# Fitting a nanobody to RcsB

This site on RcsB, a transcriptional regulatory protein from Burkholderiaceae, mixes greasy helical surface with exposed loop backbone and charges of both signs. A binder has to cover the nonpolar parts without stranding the polar ones. All structures and binding changes here are computed, and none is confirmed by measurement.

Target: MIAFTQRIKLAVADDHPLVILAIERLIANVQNIEIVCRAQDSTGLVEALETQECDVVIMDFYMPGGEHGDGIDLIKYIVEHHPKAAIVVLSMTTDADLIARALDAGANAVVSKQDRLELIYVAIVTVLAHEDYLGPSVRILLADANSANRVDLIRQKLTRRELDVIARYARGGNVTEIARELGRSVKTISAQKCAAMRKLDLSTDAELYRFAFDSGLVQAQRLGV

Starting nanobody: QVQLVESGGGLVQAGGSLKVSCAASGRTSSIDMTAWFRQAPGKEREFVSGIDRNILIFYADSVKGRFTISRDNTKNTVSLQMDSLKPEDTAVYYCAAADGFPYLPLDPDGYDYWGQGTQVTVSS

Predicted complex (target, then binder):
């Protein structure tokens, strides 16, 4: 068979041999992909990457027992030492924080093992076109978590008192009214508003109102209906 | 708004060769995937081969090593060279295309546009 395009070199890493076999069967339909690595842990994967060029790595998020770890640490390692390889994470995890951290660490695609495995074709095409890909279950998971995650992140950055002040201010309160409602001086409320805005990297009231609406902070303070 | 027209079908002896071609016209700039399917009498339409605009070339197991898909971007044409033909290859061959890369590239349901088909008959 004579190929019309350059060979795409694929590494597959998963500690479940049946997943590797399933991926092999999908790739058998694609003439111009060559699987150059079939590894069950990070040791085998990294050894293969050191000896061969690789265009795409499909890896499980949890792979115990390897010398280079798994998950976020392994993704960072591959990005640092093999930056030409695009990383596709194939995982059962439903932890939206771990998925977001995998993307931040440099994963180019995340596909759930609960979705159709044929999504590997779309993931490969997308990352080779230098774009990011999220499978449908992953998209839903991240969308559901974004509103709650943004509010939780705000709570982690701010003290309880700062949060009380910024939330009331974003709903249209003024410093004098908030001081009366919370039983504190105007000077204290103003300082807490400024501290909160500085911690959130906000410079103007307009930025604060926009941030509060986009993050869901105003909606999270809404009284029950 | 995409039209696909197949050509090049015909009658050929077993072991012979035939080339079918698919010409695309209309708003073709959004098409990333073009594929060949075939349908033998009494059977369902099955995937034969496909080519992504930029990256992937697909073959069904039954045609690997015998069929070669190719693309001529200047003519907006996708062709299927069929060598070592067998009577089992007898079918109507359909060209199909999808806007973007189809969610299910080996399944007819993944494709948006279809030609009317060209008959390929392989005699014993």
């Amino acid at each position: 068979m004579i190929a019309f395009t350059q060979r795409i070199k694929l590494a597959v890493a998963d500690d479940h041999p049946l997943v590797i076999l399933a991926i092999e069967r999908l790739i058998a339909n694609v003439q111009n992909i060559e699987i150059v690595c079939r590894a069950q842990d990070s040791t085998g994967l990294v050894e293969a990457l050191e000896t061969q060029e690789c265009d795409v790595v499909i890896m499980d998020f949890y792979m115990p027992g390897g010398e280079h770890g798994d998950g976020i640490d392994l993704i960072k390692y591959i990005v640092e030492h093999h930056p030409k390889a695009a990383i596709v994470v194939l995982s059962m995890t439903t932890d939206a924080d771990l998925i977001a951290r995998a993307l931040d660490a440099g994963a180019n695609a995340v596909v759930s093992k609960q979705d159709r495995l044929e999504l590997i074709y779309v993931a490969i095409v997308t990352v080779l076109a230098h774009e990011d890909y999220l499978g449908p279950s992953v998209r839903i998971l991240l969308a559901d978590a974004n509103s709650a995650n943004r509010v939780d992140l705000i709570r982690q950055k701010l003290t309880r008192r700062e949060l009380d002040v910024i939330a009331r201010y974003a709903r249209g309160g003024n410093v004098t009214e908030i001081a009366r409602e919370l039983g504190r001086s105007v000077k204290t409320i103003s300082a807490q508003k400024c501290a909160a805005m500085r911690k959130l990297d906000l410079s103007t009231d307009a930025e604060l109102y926009r941030f509060a609406f986009d993050s869901g902070l105003v909606q999270a303070q809404r009284l029950g209906v | 708004q995409v039209q696909l027209v197949e050509s090049g079908g015909g009658l050929v002896q077993a072991g012979g060769s035939l080339k079918v071609s698919c010409a695309a016209s209309g708003r073709t700039s959004s098409i990333d995937m073009t594929a060949w399917f075939r349908q033998a009498p009494g059977k369902e339409r099955e995937f034969v081969s496909g080519i992504d605009r930029n990256i992937l070339i697909f073959y069904a197991d039954s045609v690997k090593g015998r069929f070669t898909i190719s693309r001529d971007n200047t003519k907006n044409t996708v062709s299927l060279q069929m060598d070592s033909l067998k009577p089992e290859d007898t079918a109507v061959y359909y060209c199909a295309a999808a806007d973007g890369f189809p969610y299910l590239p080996l399944d007819p349901d993944g494709y948006d546009y279809w030609g009317q088909g060209t008959q390929v008959t392989v005699s014993s």

Numbering runs sequentially along each chain, without an antibody scheme. Binder residues are given by position, and labels such as Y121 always belong to the target. Initially, CDR2 lies along N29 to N32 and V125, while CDR3 reaches R116, L119 and Y121. Each design is compared with the baseline, the best design up to that point.

## 1. Positions 103 and 104

With Y to W at position 103 and L to R at position 104, predicted binding is about as strong as the baseline's. In CDR3, tryptophan keeps the tyrosine's contact with L119 and trades P136 for R116. Arginine packs against R116 as leucine did, but brings like charges together. The edits may be individually neutral or may cancel, and neither is kept.

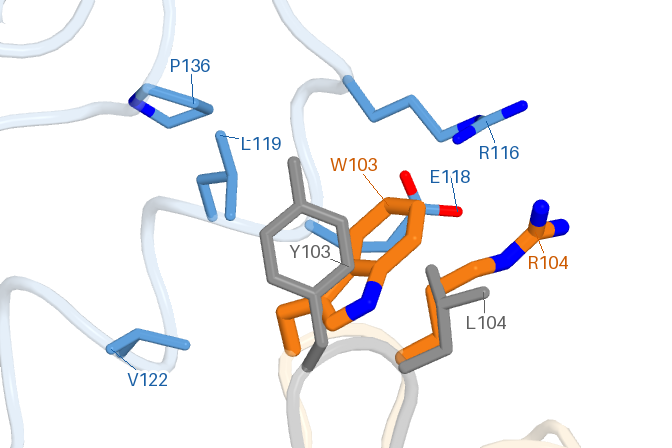
Y to W at position 103 and L to R at position 104 near R116 and L119, with old side chains gray, new ones orange and target residues blue. Each close-up shows one of several predicted models, with close polar atoms joined by dashes; the text counts only contacts that most of the models share.

## 2. Positions 57, 58 and 103

With I to S at position 57, F to E at position 58 and Y to F at position 103, the model has the binder badly underperforming the baseline. No reliable pose emerges. In the baseline, position 58 in CDR2 covers V30 and Y121, so a carboxylate there is a plausible culprit. Serine also offers less surface to N32 than isoleucine.

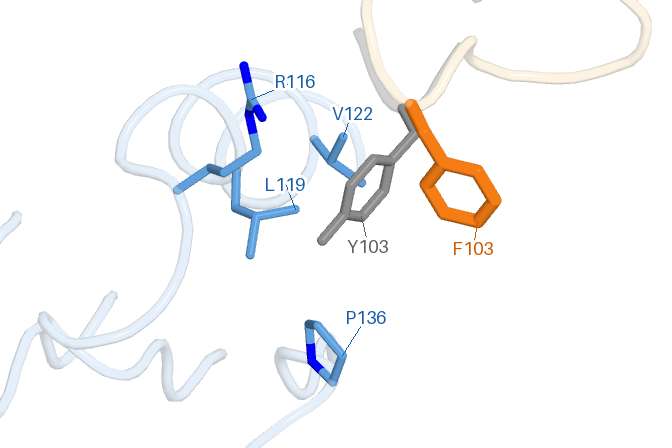
Y to F at position 103 near L119 and P136, with the variant laid onto the earlier pose.

## 3. Positions 56, 57 and 103

Three edits, L to I at position 56, I to L at position 57 and Y to L at position 103, sharply lower predicted affinity. The model cannot place this binder with confidence. Position 56 normally nestles against V30, I33 and V125, where branching nearer the backbone may fit poorly, though position 103 also loses its ring.

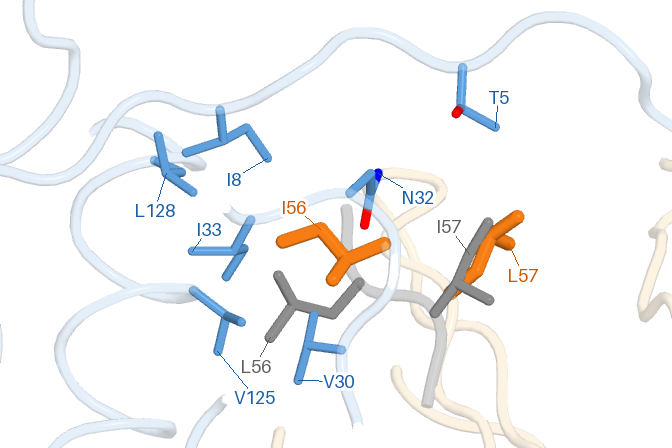
L to I at position 56 and I to L at position 57 beside V30, N32, I33 and V125.

## 4. Positions 57 and 103

When I to L at position 57 and Y to E at position 103 are introduced, predicted binding improves greatly. Leucine preserves the backbone hydrogen bonds to Q31 and N32. Glutamate gives up P136 but lies against L119 and V122, hydrogen-bonds to Y133 and forms a salt bridge with R139. Its nonpolar stem and charged tip suit this mixed patch and probably explain the gain, although neither edit is tested alone. This becomes the baseline.

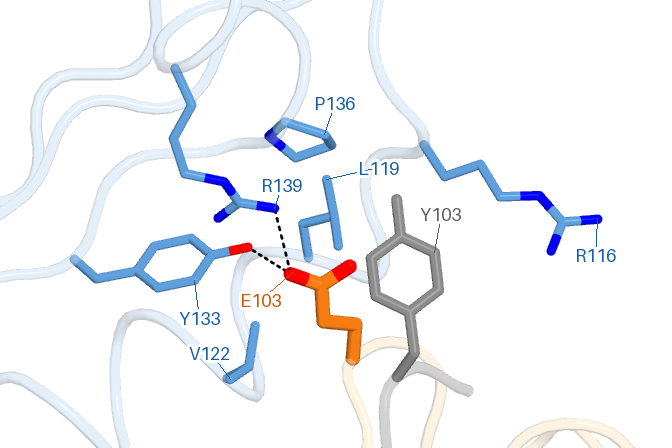
Y to E at position 103 among L119, V122, Y133 and R139.

## 5. Positions 54, 104 and 106

In the variant with N to K at position 54, L to M at position 104 and L to Q at position 106, computed binding is far weaker. Position 54 only grazes T5 in the baseline, while the leucines rest on R116 and Y121. Polar glutamine may cover Y121 poorly, but without a dependable pose the cause stays open.

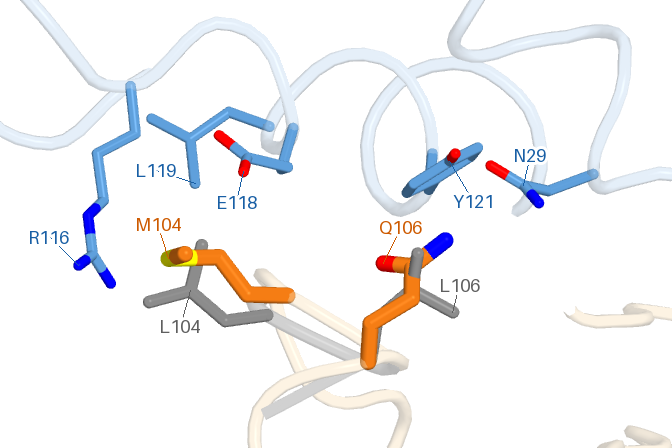
L to M at position 104 and L to Q at position 106 near R116 and Y121, with the variant laid onto the earlier pose.

## 6. Positions 58, 105 and 106

Given F to N at position 58, P to I at position 105 and L to E at position 106, the binder is expected to fall far short of the baseline. Its placement is uncertain. All three original residues touch Y121, so the edits likely disrupt the nonpolar cover around that ring. Losing proline may also loosen CDR3.

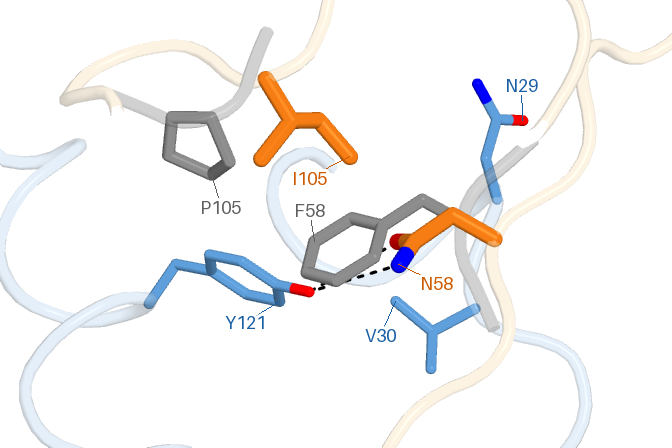
F to N at position 58 and P to I at position 105 around V30 and Y121.

## 7. Positions 59, 104 and 105

Together, Y to F at position 59, L to F at position 104 and P to E at position 105 cut predicted affinity steeply. No trustworthy complex results. Position 59 bonds to N29 through its backbone, which phenylalanine could still do. A charge replacing proline against Y121 seems more disruptive, though extra bulk beside R116 could contribute.

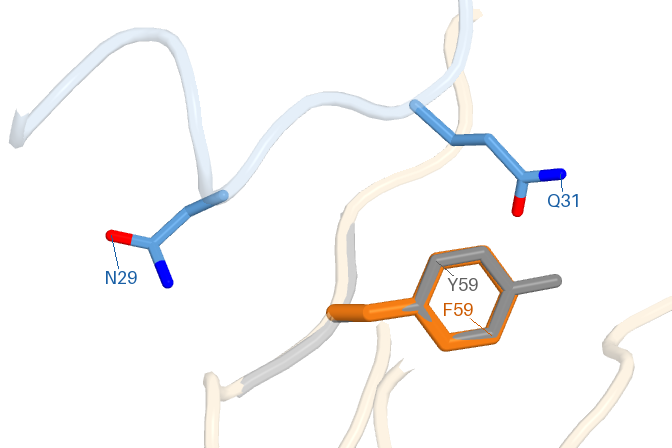
Y to F at position 59 beside N29 and Q31, with the variant laid onto the earlier pose.

## 8. Positions 52, 58 and 103

After D to L at position 52, F to L at position 58 and E to D at position 103, modelled binding declines. Position 52 goes from skimming V125 to packing on it and Y121, and the arginine at position 53 gains a salt bridge with E131. However, position 58 loses V30, and the shorter aspartate no longer reaches V122, Y133 or R139. These losses seem to outweigh the gains.

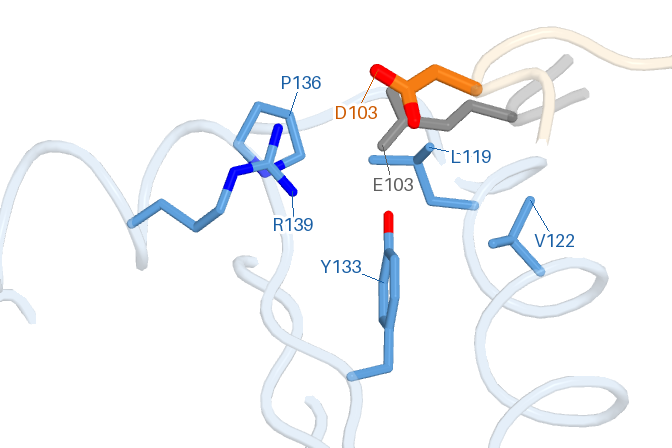
E to D at position 103 near L119, Y133 and R139.

## 9. Positions 52, 103 and 106

In the variant with D to L at position 52, E to D at position 103 and L to F at position 106, predicted binding is stronger. Leucine again covers Y121 and V125, and position 53 again pairs with E131. The pose shifts, giving aspartate a salt bridge with K199 and a backbone hydrogen bond to R116, despite the like charge of E162 nearby. Position 106 moves from Y121 to N29, and positions 104 and 105 lose their packing.

Relative to design 8, retaining phenylalanine at position 58, adding it at position 106, or both must account for the difference. All three edits enter the baseline.

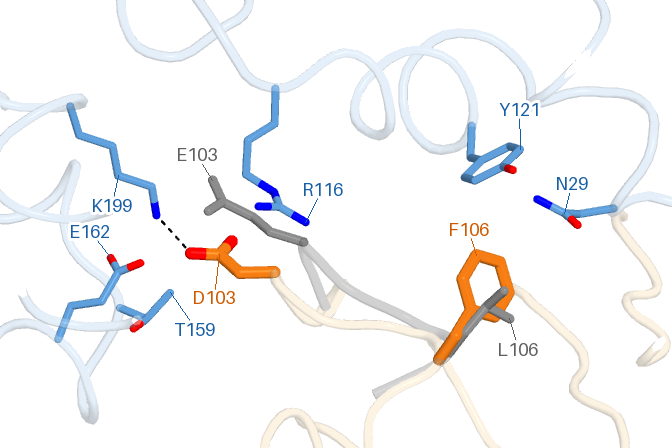
E to D at position 103 and L to F at position 106 near N29, R116 and K199, with the old binder laid onto the new pose.

## 10. Positions 53 and 58

With R to A at position 53 and F to L at position 58, the binder is predicted to trail the baseline by a wide margin. Alanine touches V125 but cannot replace arginine's hydrogen bond to T126 or salt bridge with E131. Leucine holds Y121 while losing N29 and V30, and position 103 parts from K199. Polar anchoring and packing both appear to suffer.

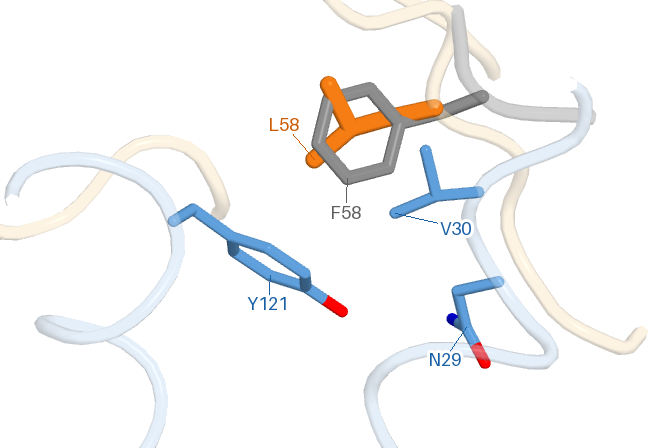
F to L at position 58 beside N29, V30 and Y121.

## 11. Positions 55, 103 and 106

The edits I to R at position 55, D to P at position 103 and F to R at position 106 greatly reduce computed affinity. Position 55 keeps its contacts with N32 and V125, and position 106 now hydrogen-bonds to N29. Proline, lacking both charge and a backbone NH, merely brushes R116 and E118. The pose shifts, and the loss of the K199 and E131 salt bridges plausibly contributes.

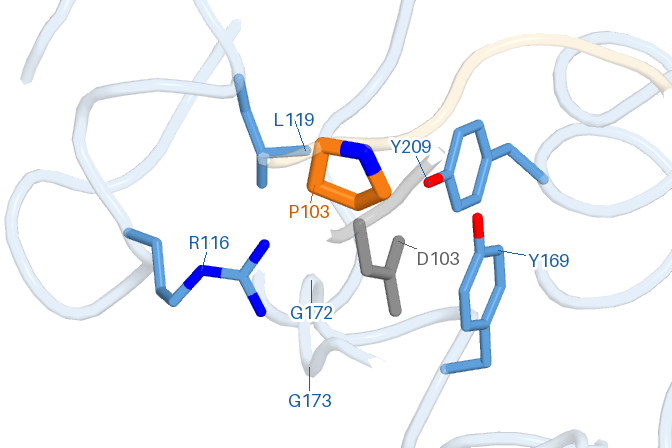
D to P at position 103 with R116, L119 and Y169, the old binder laid onto the new pose.

## 12. Positions 57, 58 and 111

When L to A at position 57, F to S at position 58 and Y to R at position 111 are made, predicted binding drops sharply. Alanine retains the backbone bonds, but serine leaves Y121 and hardly meets N29 or V30. Position 111 loses its backbone bond to R161, perhaps through charge repulsion. In the shifted pose, the phenylalanine at position 101 also leaves E118 and Y121.

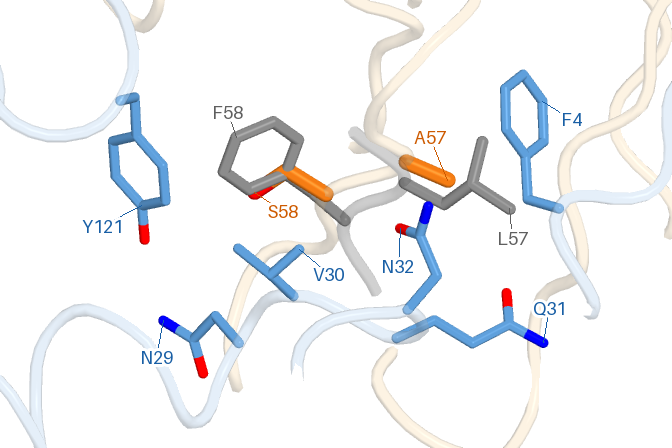
L to A at position 57 and F to S at position 58 near F4, V30, N32 and Y121.

## 13. Positions 58 and 110

With F to L at position 58 and G to E at position 110, the modelled association is weaker than the baseline's. Glutamate adds a backbone hydrogen bond to R161, which glycine only grazes, but no salt bridge. Leucine again loses N29 and V30, and position 101 slips off E118 and Y121, suggesting a net cost in packing.

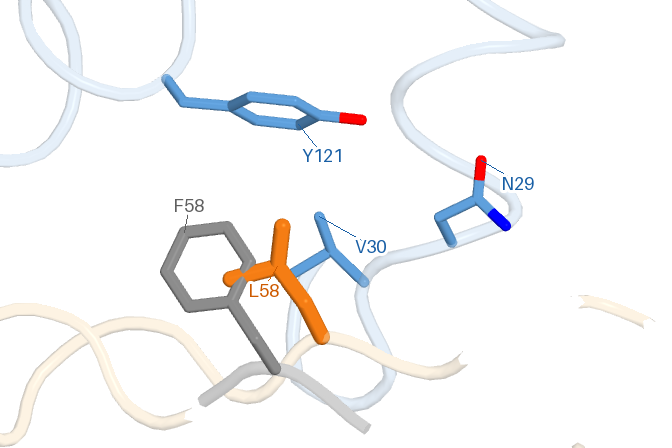
F to L at position 58 near N29, V30 and Y121.

## 14. Positions 30 and 58

Carrying S to G at position 30 and F to L at position 58, the binder is expected to underperform the baseline. Position 30, in CDR1, makes no lasting target contact either way. Leucine keeps V30 and Y121 this time but loses N29, and the K199 salt bridge disappears. This points to position 58, though glycine could act indirectly through loop flexibility.

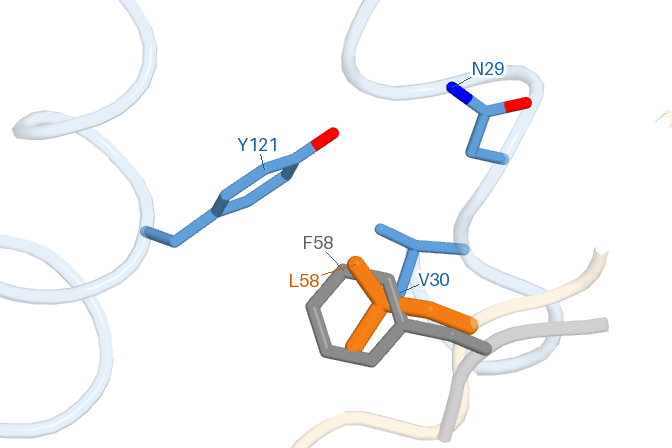
F to L at position 58 with N29, V30 and Y121.

## What this target wants

Design 9 is the best overall, predicted to bind far better than the start, with a moderately confident interface.

Final nanobody: QVQLVESGGGLVQAGGSLKVSCAASGRTSSIDMTAWFRQAPGKEREFVSGILRNILLFYADSVKGRFTISRDNTKNTVSLQMDSLKPEDTAVYYCAAADGFPDLPFDPDGYDYWGQGTQVTVSS

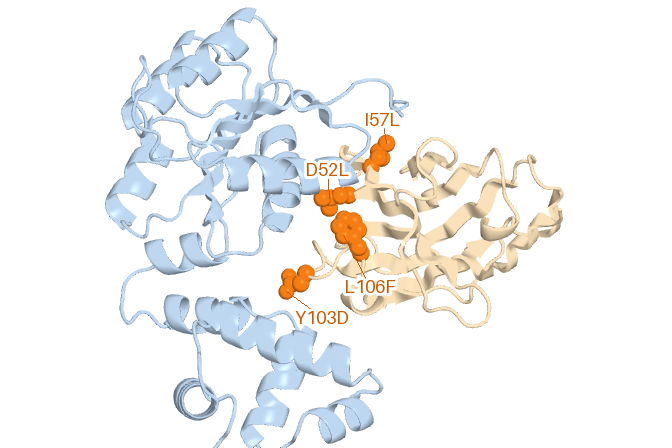
The final complex, with the target pale blue, the binder pale orange and side chains that differ from the start as orange spheres.

The predictions favor a nonpolar core over V30, Y121, V122 and V125, built from leucine at positions 52 and 56 and phenylalanine at positions 58 and 101. Positions 55 and 57 add backbone hydrogen bonds along Q31 and N32, and position 106 rests a ring on N29.

Around that core they favor complementary charges: arginine at position 53 for E131, aspartate at position 112 for R160 and R161, and an acid at position 103. That acid's partner depends on length and pose, with glutamate reaching R139 and aspartate reaching K199 only in the shifted complex.

They argue against polar replacements in the cover over Y121, removing the rim's salt bridges, and smaller side chains at position 58. Every design that replaces that phenylalanine fares worse, although each also carries other edits.